The target is a STAS-like domain-containing protein from Pasteurella, and the sequence used here may cover just one domain.

Target sequence: METVKILEILGDSPMARSQAKTIAKILPHQGNIQVDFKDVQIVGQGFADQLFRVFKNEHPNVNLIPINMSEDVEFMVRHVGGI

Starting minibinder, 94 residues: SKKFEEAEEIAEKLIEELLSQIPPDSIEAHIAALEEAMNKAVELKKEFGLTKEELGDLLDVIAAIFVLHFKANTGDTEKSHKLLDFHFSFMGNL

Predicted complex (target, then binder):
């Protein structure tokens, strides 16, 4: 199972859809993927929507599993329907 | 984009000014200031010719600043989410 660490790639507050598209380019297009939000303070609605809704819709065989979410990150991910 | 970065700098300066003028523990004052900053972002979209996606990104940056500022001053995560609720409502009425 592959893990992508958001802090190491994008820093502690990814906001933009383009940052989610950057992550999407390096992700497998099938299987279970852990998305590790350790030490990420907050994410933007555009970032979360692009990663957890748009990318998932484009690749229906992918299962994104967010882990280590702060309360703010979880609030946003739940808002866009990612969990 | 360079236009987005210029607009973001302007919005951040306005936000610094707004935050210096409000009680740091008032969620109502933070919501009012957030609304003012988001209205400014809509003006900046027109001024700099930003796309809808870029405006959304700018509004996300603005909301994050207010959430983090309120939490830094109060430690109150539950109340800070009222700022995100306002942000979502603002986005839905665009």
């Amino acid at each position: 199972m592959e893990t992508v660490k958001i802090l190491e790639i994008l820093g502690d507050s990814p906001m933009a859809r383009s940052q989610a598209k950057t992550i999407a380019k390096i992700l497998p297009h099938q299987g279970n993927i852990q998305v590790d939000f350790k030490d990420v303070q907050i994410v933007g609605q555009g970032f979360a929507d692009q990663l957890f809704r748009v990318f998932k819709n484009e690749h229906p065989n992918v299962n994104l599993i967010p882990i280590n979410m702060s309360e703010d990150v979880e609030f946003m991910v739940r808002h866009v329907g990612g969990i | 984009s360079k236009k987005f970065e210029e607009a973001e700098e302007i919005a951040e300066k306005l936000i610094e000014e707004l935050l210096s003028q409000i009680p740091p523990d008032s969620i109502e004052a933070h919501i009012a200031a957030l609304e003012e900053a988001m209205n400014k972002a809509v003006e900046l979209k027109k001024e700099f010719g930003l796309t809808k996606e870029e405006l959304g990104d700018l509004l996300d940056v603005i909301a994050a600043i207010f959430v983090l500022h309120f939490k830094a001053n109060t430690g109150d995560t539950e109340k800070s989410h009222k700022l995100l609720d306002f942000h979502f409502s603002f986005m839905g009425n665009l």

The site combines target loop residues M15, A16, I42 and G44 with helical ones, including R17, K21, Q45, G46, E71, D72, F75, M76 and H79. The binder meets this mix of nonpolar and polar groups with helices 3 and 4. All structures and binding effects here come from predicted complexes and their computed interface quality, not from measurement.

The first variant changes the binder with D60S, D85S and F88V. D60 hydrogen-bonds to the backbone of target Q45 and G46, D85 grazes target F75, and F88 rests against target F75, M76 and H79. Predicted binding is weaker than for the parent, meaning the best design so far, here the starting one. The variant cannot be placed reliably, and the effects of the three changes cannot be separated.

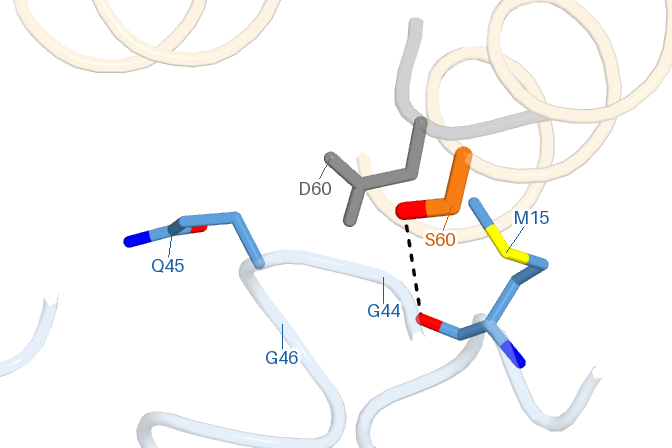
D60S beside target M15, G44, Q45 and G46, with the old side chain gray, the new one orange and target residues blue. Each close-up shows one of several predicted models, with close polar atoms joined by dashes; the text follows the consensus of the predictions, so the two can differ.

F88H alone replaces the ring that meets target F75, M76 and H79. Computed binding goes down, and the parent stays. The pose is uncertain, but a smaller, more polar ring may suit this largely nonpolar patch less well.

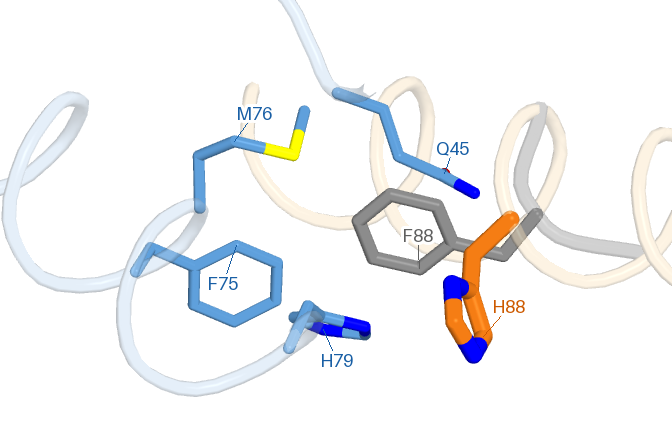
F88H with target Q45, F75, M76 and H79.

L84F enlarges a helix 4 residue that touches only target F75. Predicted binding is much stronger, and this variant becomes the parent. F84 reaches target I42 and M76 as well as F75, while binder L68 gains contact with target Q41 and I42, and binder F88 with target Q45. The ring probably fills space between the target's loop and helix, seating the binder more closely.

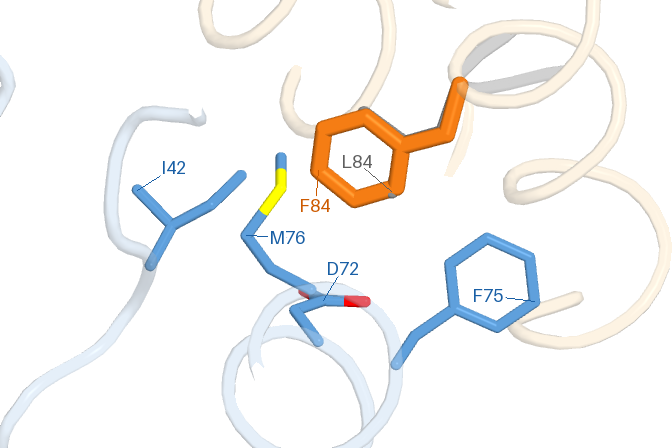
L84F with target I42, D72, F75 and M76.

A64T, T77A and F88M come together. A64 lies against target M15 and I42, T77 hydrogen-bonds to target E71, and F88 covers target Q45, F75, M76 and H79. The variant is expected to be a much weaker binder and is dropped. No dependable pose emerges, so crowding at 64, a lost hydroxyl at 77 and a lost ring at 88 all remain possible causes.

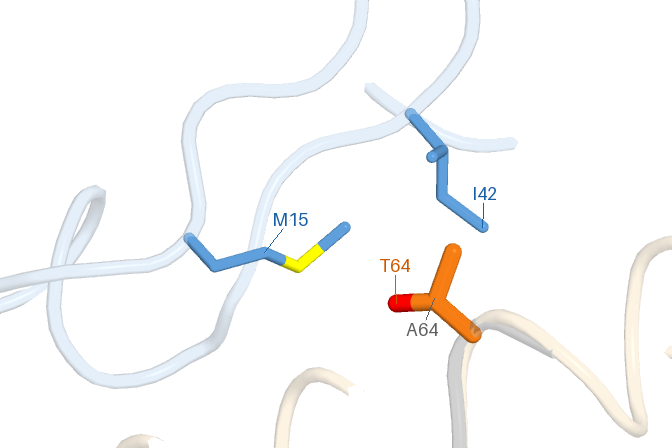
A64T laid onto the parent's pose, with target M15 and I42.

H87N, F88M and M91V alter three helix 4 residues around target Q45, which H87 hydrogen-bonds to, F88 presses against and M91 brushes. Computed binding goes down sharply, leaving the parent in place. N87 only grazes Q45, V91 has no consistent contact, and M88 keeps target M76 and H79 but loses Q45 and F75. Thinner coverage of this part of the site is the likely cost.

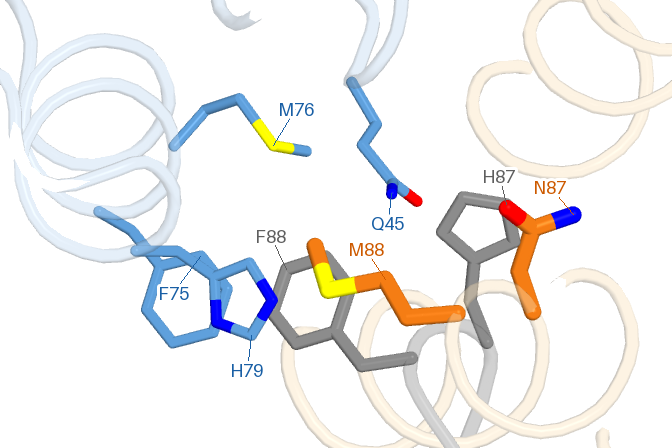
F88M and H87N with target Q45, F75, M76 and H79.

D60N removes the charge from the helix 3 residue that lies along target G44 and Q45 and hydrogen-bonds to the backbone of Q45 and G46. The change is predicted to diminish binding greatly and is not kept. N60 loses both bonds, bonding instead to the backbone of target M15 and touching M15 and G44. Backbone NH groups at the start of a helix are natural partners for a carboxylate, which may explain why an amide of similar shape cannot stand in.

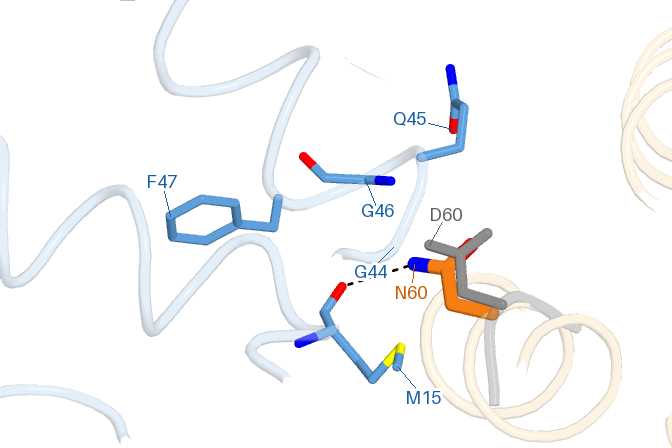
D60N with target M15, G44, Q45, G46 and F47.

M38Q and D85E change a helix 2 residue with no lasting target contact and a helix 4 residue that skims target F75. Computed binding goes up, and both changes enter the parent. E85 now lies against F75, while Q38 remains out of contact. Glutamate's extra methylene may supply the reach, though neither change is tested alone.

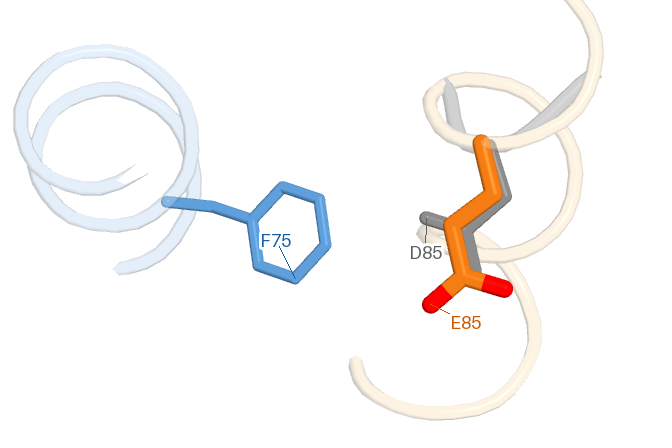
D85E with target F75.

V67E and T77R put charges where V67 touches target I42 and T77 hydrogen-bonds to target E71. Predicted binding is much weaker, so neither is kept. R77 forms a salt bridge with E71, but E67 leaves I42 and sits near target D72, and binder A64 also loses I42. Repulsion between the acids and lost nonpolar contact plausibly outweigh the new bridge.

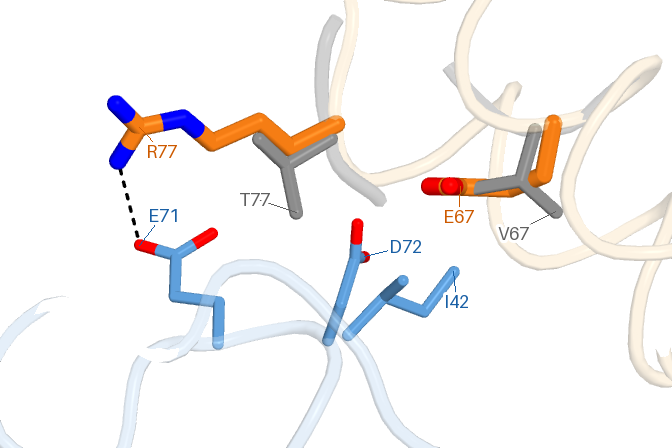
T77R and V67E with target I42, E71 and D72.

M91Q changes a residue in glancing contact with target Q45. Computed binding is essentially unchanged, and the parent keeps M91. Q91 touches Q45 just as lightly, suggesting that this edge position contributes little here.

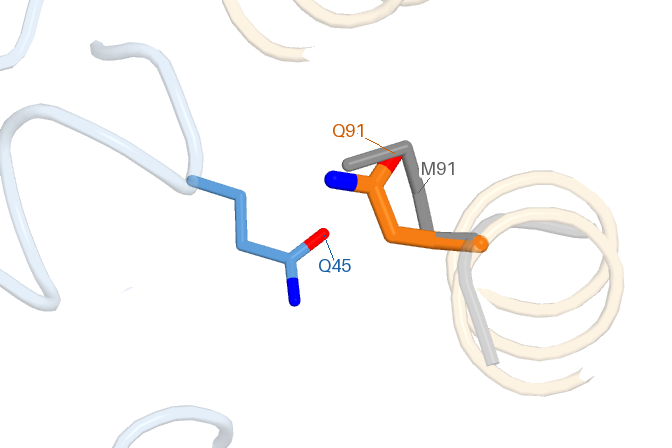
M91Q with target Q45.

K71R and F88N alter the lysine that forms a salt bridge with target D72 and the ring over target Q45, F75, M76 and H79. The pair is predicted to diminish binding substantially and is set aside. The variant's placement is unreliable. Losing the ring is a plausible cause, but K71R is not isolated.

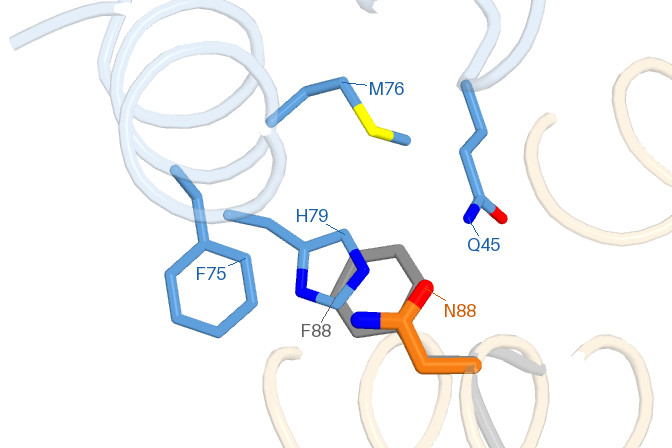
F88N laid onto the parent's pose, with target Q45, F75, M76 and H79.

F88S puts a small polar side chain in place of that same ring. This is expected to be a far weaker binder, and F88 stays. S88 hydrogen-bonds to target H79 but no longer reaches Q45, F75 or M76, and binder H87 loses its bond to Q45. The new hydrogen bond apparently cannot replace broad packing.

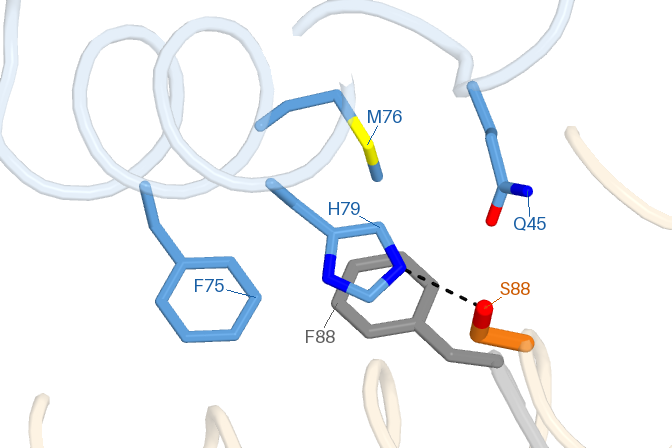
F88S with target Q45, F75, M76 and H79.

F88V, now alone, swaps the ring spanning target Q45, F75, M76 and H79 for a short branched group. Computed binding goes down steeply, and the change is dropped. With no trustworthy pose, the contacts offer no explanation, but nonpolar character alone seems insufficient.

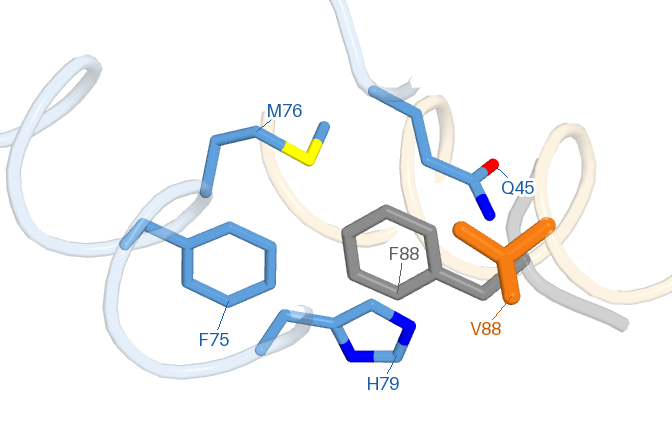
F88V with target Q45, F75, M76 and H79.

F84L restores leucine where the ring touches target I42, F75 and M76. Predicted binding is much weaker, so F84 remains. L84 reaches only F75, binder L68 loses target Q41 and I42, and binder H87 loses its bond to target Q45. The reversal supports the idea that F84 also helps seat other interface residues.

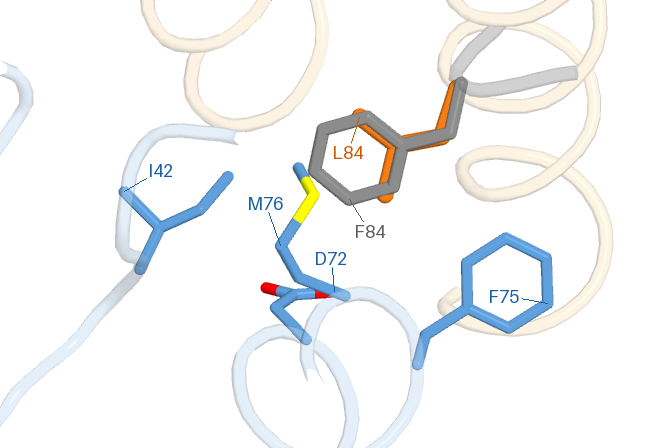
F84L with target I42, D72, F75 and M76.

F84Y and F88Y add a hydroxyl to each of the rings that share target F75 and M76. The result is expected to be a much weaker binder and is not retained. Its pose is unresolved. One or both hydroxyls may crowd the interface or be buried without a partner.

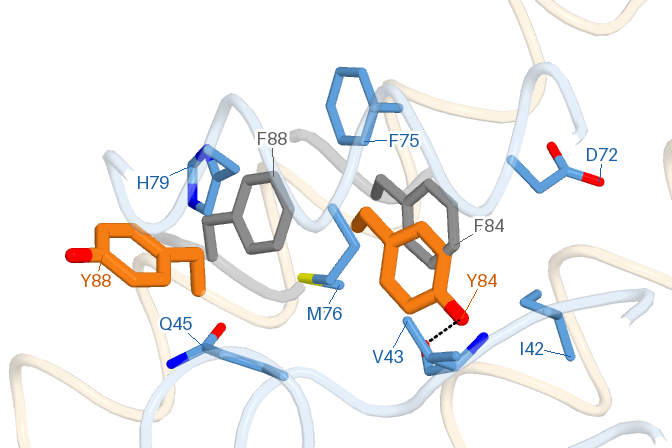
F84Y and F88Y with target I42, V43, Q45, D72, F75, M76 and H79.

K71R is next paired with F84N. In the parent, K71 bridges to target D72 and F84 contacts target I42, F75 and M76. Computed binding goes down by a large margin, and the parent stands. R71 preserves the salt bridge, but N84 touches only F75. Binder L68, H81 and H87 also lose interactions with target Q41, D72 and Q45, respectively. The resemblance to F84L suggests a cost from the missing ring, without excluding one from arginine.

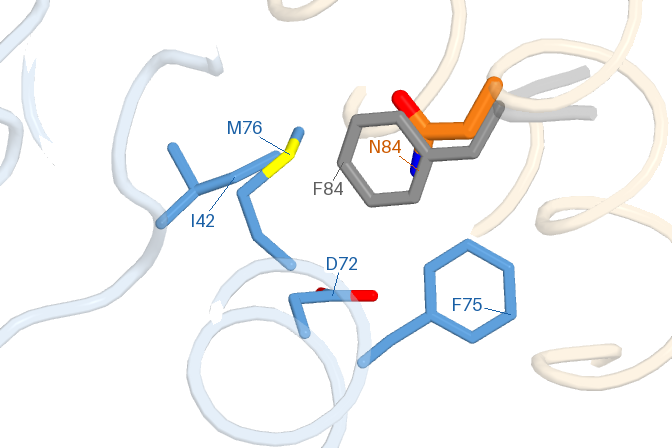
F84N with target I42, D72, F75 and M76.

F4Y, E12K and I15V change helix 1 residues that make no sustained contact with the target. Together they are predicted to boost binding, and all are carried forward. The new residues also stay out of contact, while binder M91 settles against target Q45 and binder H87 loses its hydrogen bond there. These contacts do not clearly explain the gain, and no single change can be credited.

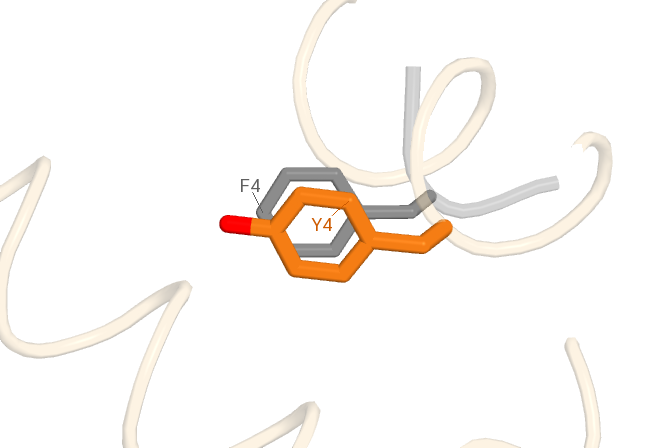
F4Y, with no target residue near enough to draw.

The best design overall carries F4Y, E12K, I15V, M38Q, L84F and D85E. Its interface is modelled with confidence, and its predicted binding is much stronger than that of the starting design.

Final sequence: SKKYEEAEEIAKKLVEELLSQIPPDSIEAHIAALEEAQNKAVELKKEFGLTKEELGDLLDVIAAIFVLHFKANTGDTEKSHKLFEFHFSFMGNL

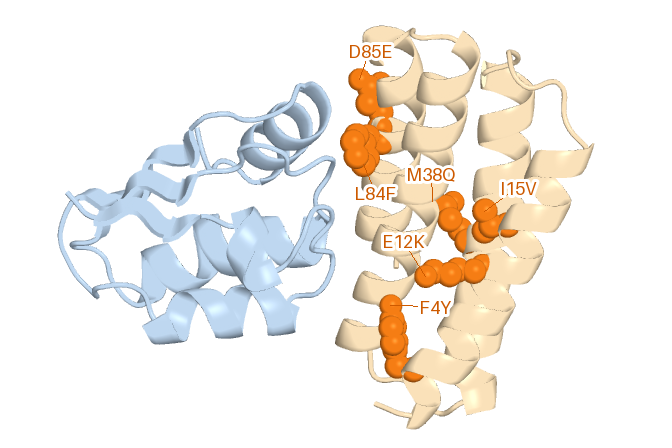
The final complex, with the target pale blue, the binder pale orange and side chains that differ from the start as orange spheres.

Against this target, the predictions favor phenylalanines at binder positions 84 and 88, sharing target F75 and M76, with F84 extending to target I42 and F88 to Q45 and H79. They also favor aspartate at binder position 60, facing the backbone of target Q45 and G46. Around these, the best model has nonpolar binder residues V61, A64, V67 and L68 over target M15 and I42, and polar links from binder E53, D57 and T77 to target K21, R17 and E71, respectively, and from binder K71 and H81 to target D72. Glutamate at binder position 85 may help, and position 91 tolerates glutamine. The predictions argue against smaller or more polar residues at 84 or 88, tyrosine at both together, and neutralizing D60. Less directly, they also discourage an acid at 67, close to target D72.